# Tuning a minibinder against a Panacea domain protein

The target is an antitoxin SocA-like Panacea domain-containing protein from Alphaproteobacteria.

Target sequence: MTNLQLQKTLYLAQMTYMGQNDGEPLFEGSFEAWDYGPVEPSLYRKVRMFGSRPVSDVFLDARRFGDDDPRREFLMGICRDLLSKPASELVEITHWEDGAWAKNYVPGARGVQISDEDINQEYHDRLRAGDVEN

Starting binder: QLLSAAATSALARRLFRRPPKVRPVPGVNYGLSDADLLNAFLRQGGDDDDDDDDDDAAGRPRSPEFQAQAMQQMEDAVSELRQ

Computed backbone of the complex, before any changes:
């Protein structure tokens, strides 16, 4: 997957995990509101050397979860849904006008941090909105 | 406490539908190709690399191999950030 796909998928994974786990984050990333949606800047810098190419071999020292770790099942489910989508759709999803990114986005400013509180609130707002159609 | 992969995928599908309204951003065009959108995304970070990559990896079908690699990249990124 590309840098853009990785950033959006990680953000939405964090949101889903926090919503399912009483606000407990999956990881300690600090997302900022950029023009094209949420970005974790330390991760962005680490993977930007790939340009538009798929991310590969960036995390050679990363420690993987064990096969029975429930976080593997969680990530598999997230990837199954989100990576079936075009990148433009992932950006639109993160740009929801009632969402955490929109709440913190300031045009022309440096990226404003998106608080975990706002991310968790968006989870609940999305869960409620999803119930309207189903 | 965590859901299975299938249950998580179903939850994500419910949560991450295309929103009815997005907040407009001056100069952002959602109608761009995935490649043009990626390049615009990369430029906002102060990177002026004009990568004209025609590699089909960005638009590759959702094969089992793509899904396995992507999940591995996600796990690796999560592990990196969990410090």
């Amino acid at each position: 997957m590309t840098n853009l796909q990785l950033q959006k998928t990680l953000y939405l994974a964090q949101m889903t995990y926090m919503g399912q786990n009483d606000g407990e984050p999956l990881f300690e990333g600090s997302f900022e509101a950029w023009d094209y949606g949420p970005v974790e800047p330390s991760l962005y810098r680490k993977v930007r050397m790939f340009g538009s190419r798929p991310v590969s071999d960036v995390f050679l020292d990363a420690r993987r979860f064990g096969d029975d770790d429930p976080r593997r099942e969680f990530l598999m489910g997230i990837c199954r849904d989100l990576l079936s989508k075009p990148a433009s759709e992932l950006v639109e999803i993160t740009h929801w006008e009632d969402g955490a990114w929109a709440k913190n986005y300031v045009p022309g400013a440096r990226g404003v941090q998106i608080s975990d509180e706002d991310i968790n609130q968006e989870y609940h707002d999305r869960l409620r909105a999803g119930d309207v159609e189903n | 406490q965590l859901l299975s992969a299938a249950a998580t995928s179903a939850l994500a599908r419910r949560l991450f539908r295309r929103p009815p309204k997005v907040r407009p951003v001056p100069g952002v065009n959602y109608g761009l190709s995935d490649a043009d959108l990626l390049n615009a995304f990369l430029r906002q970070g102060g990177d002026d690399d004009d990568d004209d990559d025609d590699d089909d990896a960005a638009g590759r079908p959702r094969s089992p191999e793509f899904q396995a690699q992507a999940m591995q990249q996600m796990e690796d990124a999560v592990s990196e950030l969990r410090q």

All structures and binding outcomes here are computed predictions, not measurements.

## 1. What do A12P, F16Y and P19I do?

They are predicted to be harmful compared with the reference, the best design so far, which here is the starting binder. Pro12, in the binder's first helix, loses contact with target Asp81. In the following loop, Tyr16 gives up the target's Leu12, Met15 and Arg126, and Ile19 its Ile93 and Trp96. Proline may distort the helix, or tyrosine's hydroxyl may suit a greasy patch poorly.

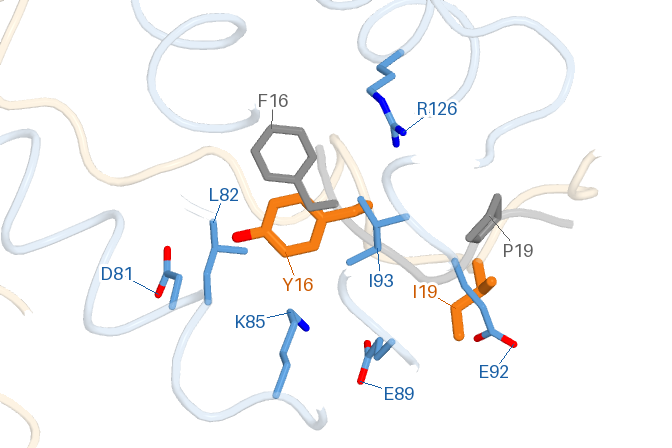
F16Y and P19I near target Leu82, Lys85, Glu92 and Ile93, with old side chains gray, new ones orange and target residues blue. In every panel, a dashed line is a polar contact in that particular model; the description keeps to bonds found in a majority of the models.

## 2. How does the binder take F16D, F41I and D47L?

This mutant is predicted to be harmful, and no reliable bound arrangement emerges. In the reference, Phe16 lies on a largely hydrophobic patch, Phe41 of the second helix meets target Leu4, Tyr36, Val39 and Tyr44, and Asp47 hardly engages. Losing the aromatic rings is a plausible cause.

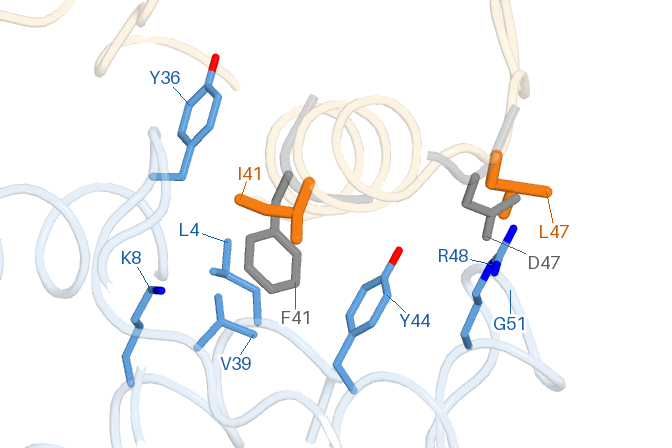
F41I and D47L near target Leu4, Tyr36, Val39, Tyr44 and Arg48.

## 3. What follows from A5V and G45E?

The pair is predicted to be harmless, so the reference stands. Val5 still rests on target Glu73 and Met76, though without the backbone hydrogen bond to Glu73. Glu45 reaches target Trp34 and Tyr44, which glycine only grazed, to no net benefit.

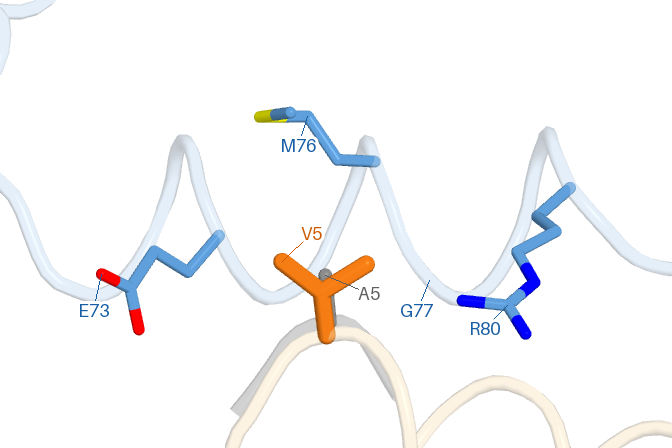
A5V beside target Glu73 and Met76.

## 4. Do S4K, A70F and S79M matter?

Together they are predicted to be harmless, and none is kept. Lys4, like serine, only brushes target Glu73. In the third helix, Phe70 settles against target Met1, Thr9, Cys79 and Leu83, while Met79 trades a hydrogen bond to target Arg63's backbone for packing on Arg63 and Phe65. Added contact need not improve a design.

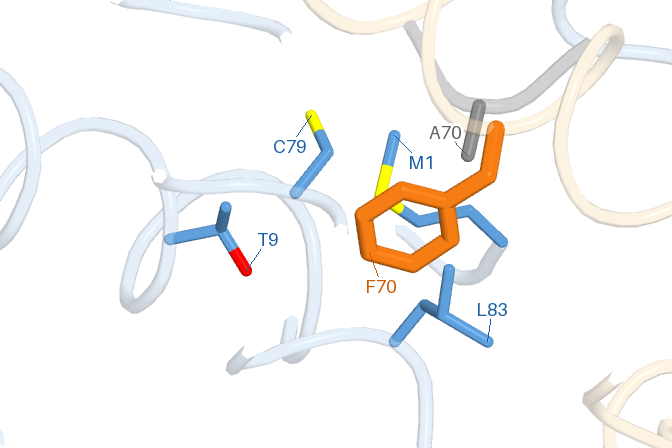
A70F among target Met1, Thr9, Cys79 and Leu83.

## 5. What about A6P and D56S?

Both changes together are predicted to be harmless, leaving the reference in place. Binder position 6 scarcely meets target Arg80, and loop position 56 has no lasting contact before or after. Proline may be tolerated because it sits near the helix's beginning.

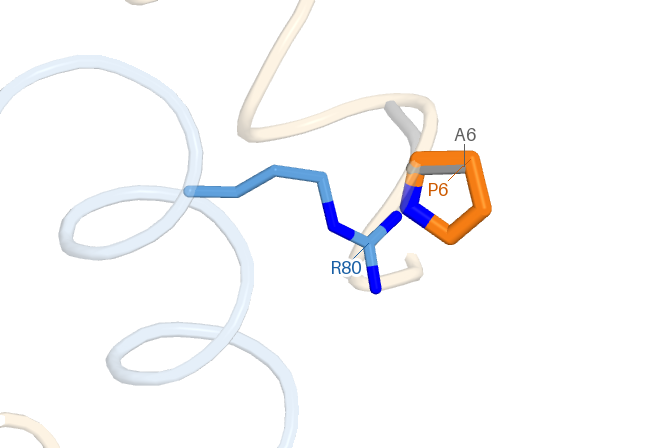
A6P near target Arg80.

## 6. How do L2F, L37F and L42F fare?

The phenylalanines are predicted to be harmless and are not adopted. Phe2 keeps target Pro70 but loses Tyr17 and Arg71. In the second helix, Phe37 adds target Val91 to leucine's partners, and Phe42 repeats leucine's contacts. Extra bulk seems to offer little here.

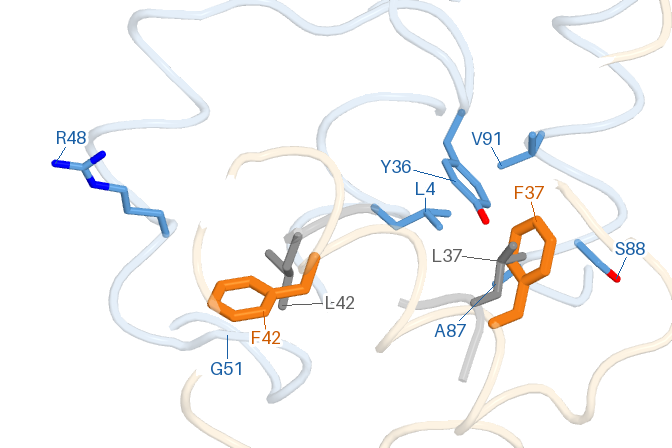
L37F and L42F near target Leu4, Tyr36, Gly51 and Val91.

## 7. What happens with S4Q, P19S and Q72T?

The mutant is predicted to be harmless, and the reference stays. Gln4 gains packing on target Glu73, Ser19 lets go of target Glu92, Ile93 and Trp96, and Thr72 loses a hydrogen bond to target Arg64. The old contacts at 19 and 72 therefore look dispensable.

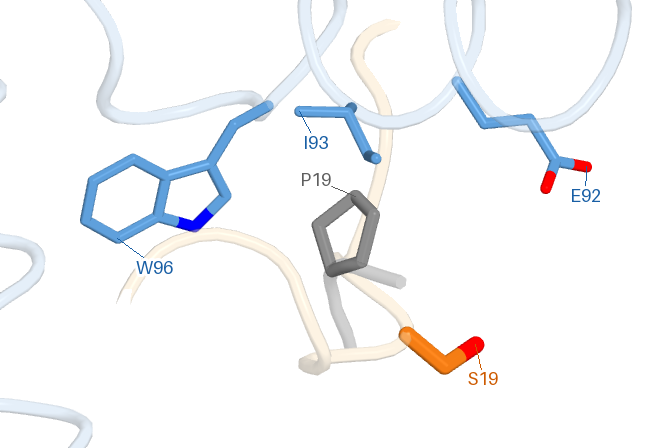
P19S near target Glu92, Ile93 and Trp96.

## 8. What is the effect of R23N and G27A?

These loop changes are predicted to be harmless and go no further. Asn23 loses arginine's hydrogen bonds to the backbone of target Ala102 and Tyr105, but keeps the backbone-to-backbone bond with His95, which needs no particular side chain. Ala27 remains peripheral.

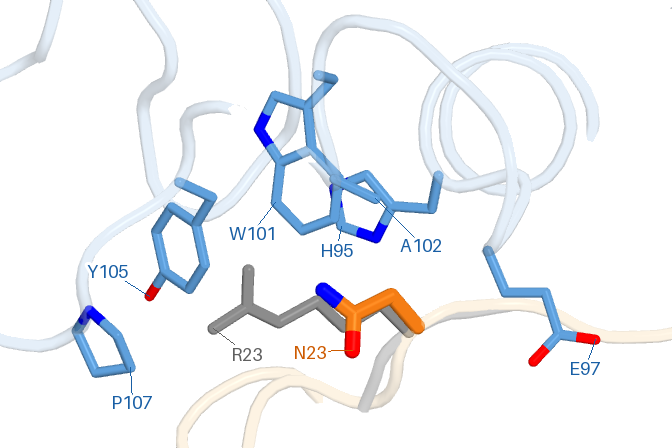
R23N beside target His95, Glu97, Trp101, Ala102 and Tyr105.

## 9. Where do V22I and L37A lead?

They are predicted to be helpful, and this mutant becomes the reference. Ile22 sits on target Glu92 and His95, as valine did. Ala37 largely withdraws from target Leu4, Tyr36, Ala87 and Ser88, while binder Leu32 gains a backbone hydrogen bond to Ser88. The smaller residue may let the nearby loop settle, though neither change is tested alone.

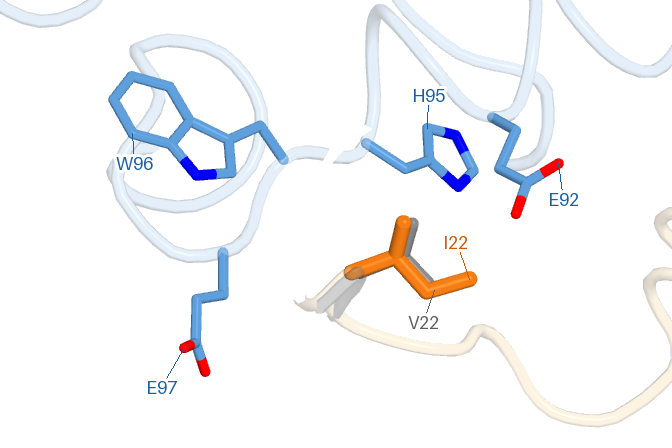
V22I beside target Glu92 and His95.

## 10. What comes of A12P, R17E and A77Y?

The combination is predicted to be very harmful and is dropped. Pro12 shifts from target Asp81 to Leu127, and binder Leu2 loses its contacts, as in the earlier Pro12 mutant. Glu17 forfeits a salt bridge to target Glu133, whose charge it now shares. Tyr77 puts a large ring where alanine already met target Leu6, Leu10 and Phe59, possibly crowding them.

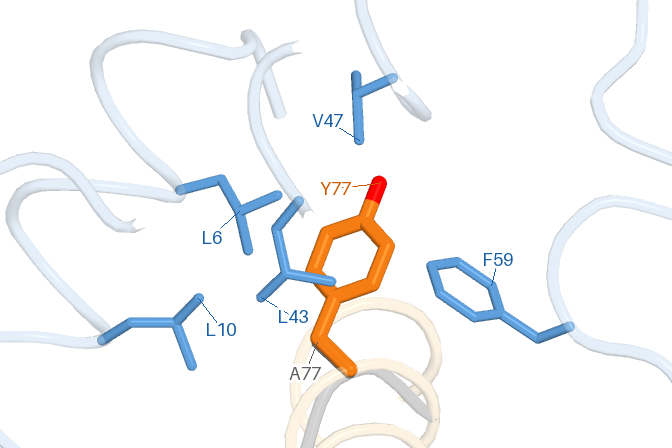
A77Y among target Leu6, Leu10, Leu43 and Phe59.

## 11. How does the binder respond to A5Y, S79W and L81Y?

The set is predicted to be harmful, so the reference holds. Tyr5 adds a hydrogen bond to target Arg80, Trp79 covers target Ala62, Arg63 and Phe65, and Tyr81 leaves target Glu40 to hydrogen-bond with Ser42 and Leu43. Some first-helix contacts disappear, but these gains and losses do not clearly explain the result.

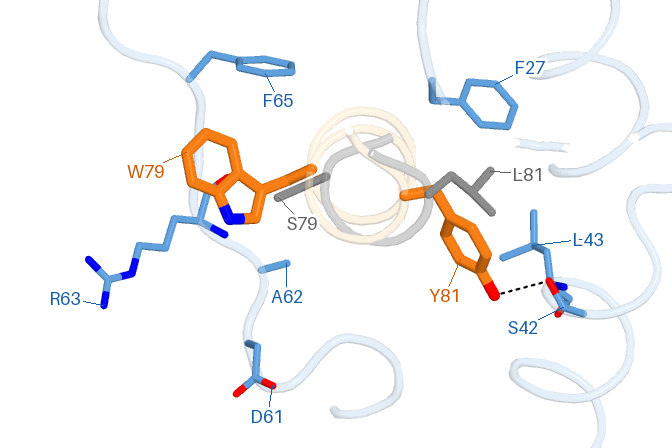
L81Y and S79W near target Phe27, Ser42, Leu43, Arg63 and Phe65.

## 12. What do S9K, F16T and D76E bring?

They are predicted to be harmful and are discarded. Lys9 loses contact with the like-charged target Arg80, and Glu76 leaves target Phe59 and Ala62. Thr16 no longer reaches target Met15 or Arg126, probably because it is too small to fill the ring's place.

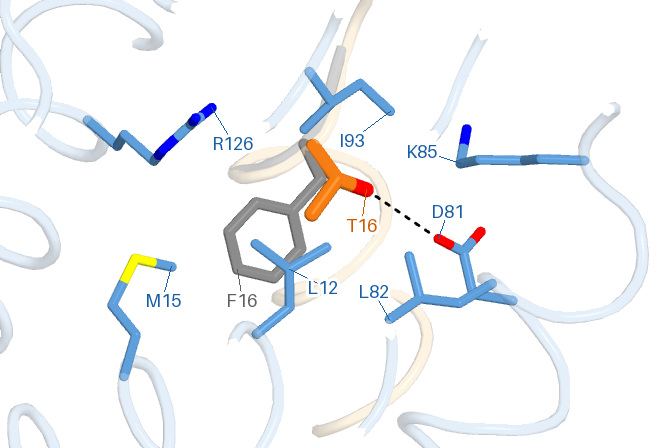
F16T near target Leu12, Met15, Leu82, Ile93 and Arg126.

## 13. How do R17H, P19K and A77F turn out?

This mutant is predicted to be harmful, and the reference is unchanged. His17 loses the salt bridge to target Glu133, and Lys19 makes no stable contact. Phe77 exchanges target Leu10 for Val55. Since Ser19 was tolerated without contacts, suspicion falls more on the lost charge at 17 or the ring at 77.

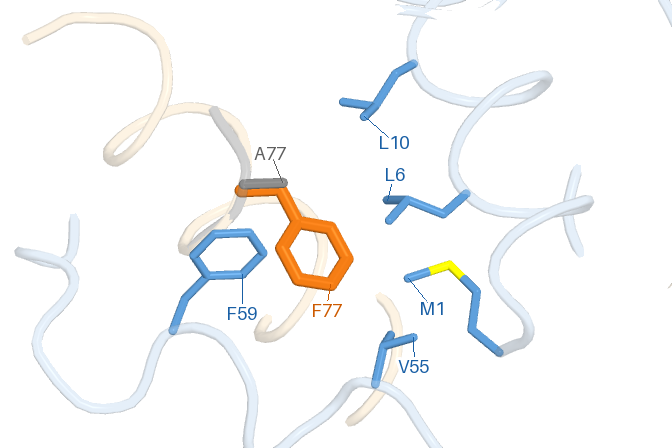
A77F among target Leu6, Leu10, Val55 and Phe59.

## 14. What results from L32A and E80A?

The alanines are predicted to be harmless and are not retained. Ala32 preserves the backbone hydrogen bond to target Ser88. Ala80 still touches target Phe59 but gives up the Lys46 salt bridge, which appears to contribute little.

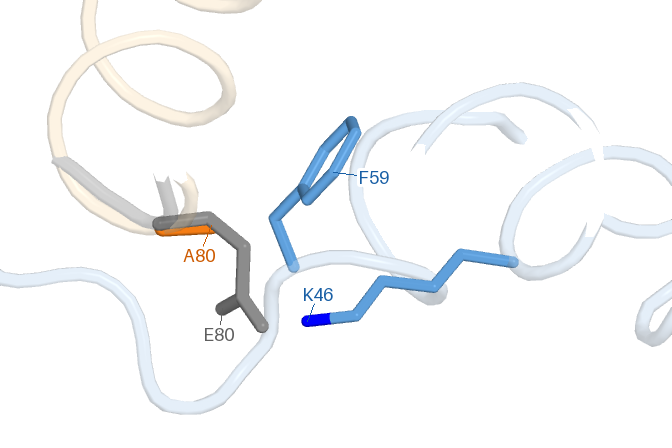
E80A near target Lys46 and Phe59.

## 15. What difference do G45A, M71A and Q73R make?

The trio is predicted to be helpful and forms the new reference. Ala45 packs against target Trp34 and Tyr44, and alanine generally favors a helix more than glycine does. Ala71 releases target Arg72 and Leu75 but keeps Met76. Arg73 loses a hydrogen bond to target Met1 and reaches the oppositely charged Asp57. The credit cannot be divided among them.

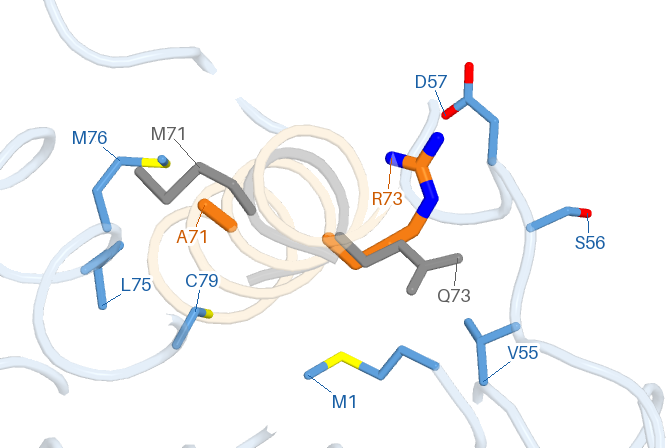
Q73R and M71A near target Val55, Ser56, Asp57, Leu75 and Met76.

## 16. What happens with R13M, R17E and D47Y?

These changes are predicted to be harmful and are left behind. Met13 loses a backbone hydrogen bond to target Asp81, while position 17 has little contact either way. Tyr47 bonds to the backbone of target Arg48 but sacrifices aspartate's salt bridge to it and its hydrogen bond to Tyr44. Charge pairing may matter here.

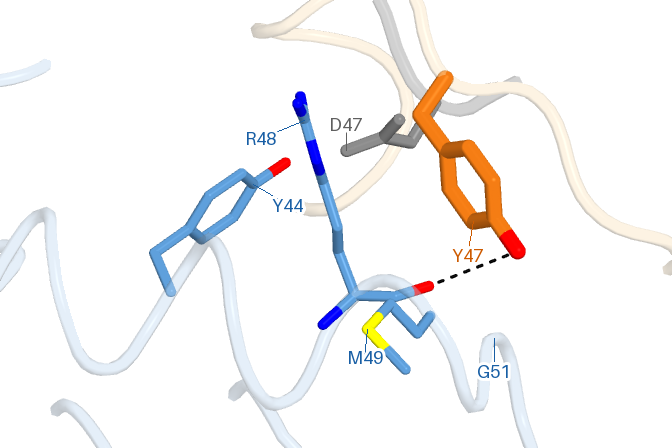
D47Y beside target Tyr44 and Arg48.

## 17. How do L32A, M74L and S79V perform?

Jointly they are predicted to be helpful, giving a new reference. Ala32 again keeps its bond to target Ser88. Leu74 releases target Met1 but stays against Thr9, Leu10, Leu75 and Cys79. Val79 swaps serine's hydrogen bond for packing on target Arg63 and Phe65. As Ala32 brought no gain earlier, compact hydrophobic packing by the third helix is the likelier explanation.

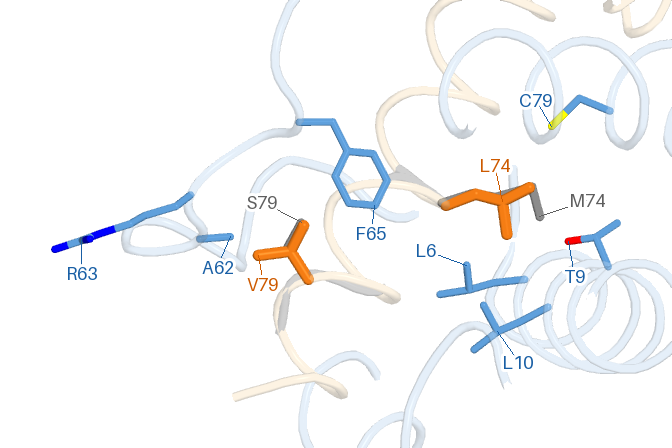
M74L and S79V near target Thr9, Leu10, Arg63, Phe65 and Cys79.

## 18. What about R23M and L38N?

This pair is predicted to be harmless, and the reference remains. Met23 keeps the backbone bond to target His95 and lies along Trp101, Ala102 and Tyr105, again suggesting that arginine's charge is optional. Asn38 gains a hydrogen bond to target Thr2 but leaves Ser52.

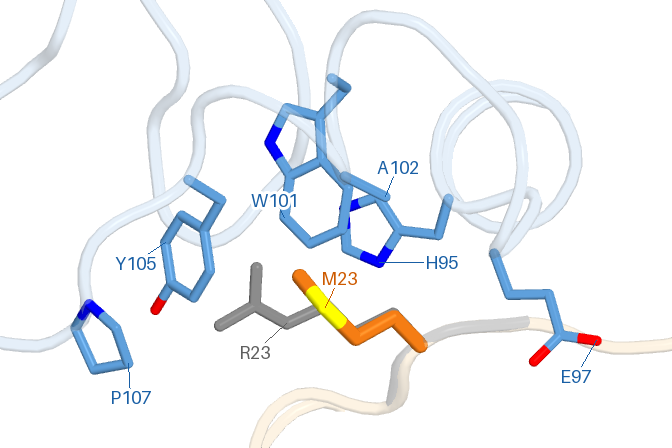
R23M beside target His95, Trp101, Ala102 and Tyr105.

## 19. What do A12S, D50L and Q83I do?

They are predicted to be harmful and are not kept. Ser12 adds a hydrogen bond to target Asp81, while binder positions 50 and 83 have no persistent contact before or after. The contacts do not explain the setback, though serine's weaker helix preference or newly exposed hydrophobic groups might.

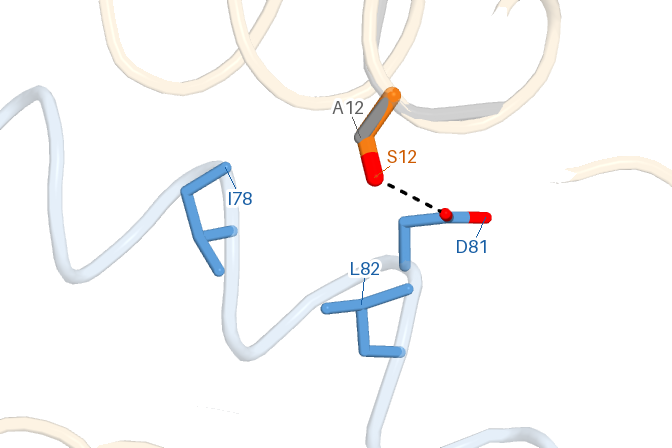
A12S near target Ile78, Asp81 and Leu82.

## What the target wants

The best design is mutant 17, which carries V22I, L32A, L37A, G45A, M71A, Q73R, M74L and S79V. It is predicted to be a large improvement on the start, with a confidently modelled interface.

Final binder: QLLSAAATSALARRLFRRPPKIRPVPGVNYGASDADALNAFLRQAGDDDDDDDDDDAAGRPRSPEFQAQAAQRLEDAVVELRQ

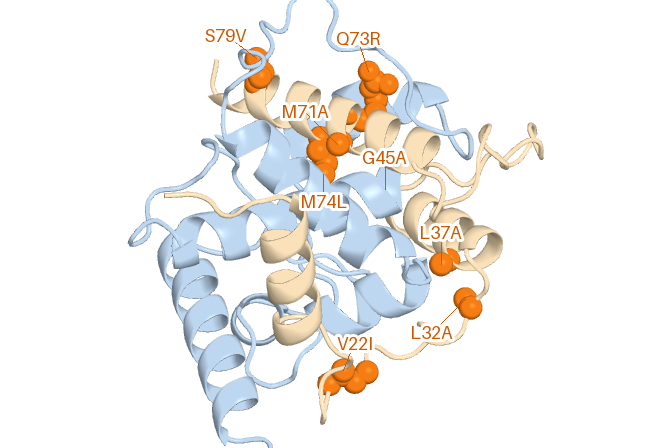
The final complex, with the target pale blue, the binder pale orange and side chains that differ from the start as orange spheres.

The predictions favor phenylalanine at binder position 16, against target Leu12, Met15, Leu82 and Ile93, and more tentatively at 41, against Leu4, Tyr36 and Tyr44. They favor modest hydrophobic residues at 22, 74 and 79, alanine at 12, 37, 45, 71 and 77, aspartate at 47 and arginine at 73. Backbone hydrogen bonds from binder positions 23 and 32 to target His95 and Ser88 survive side-chain changes.

The predictions argue against replacing binder Phe16, proline at 12, aromatic rings at 77, removing Arg17, and adding bulk merely to gain contacts. Because the changes come in groups, each preference is an inference.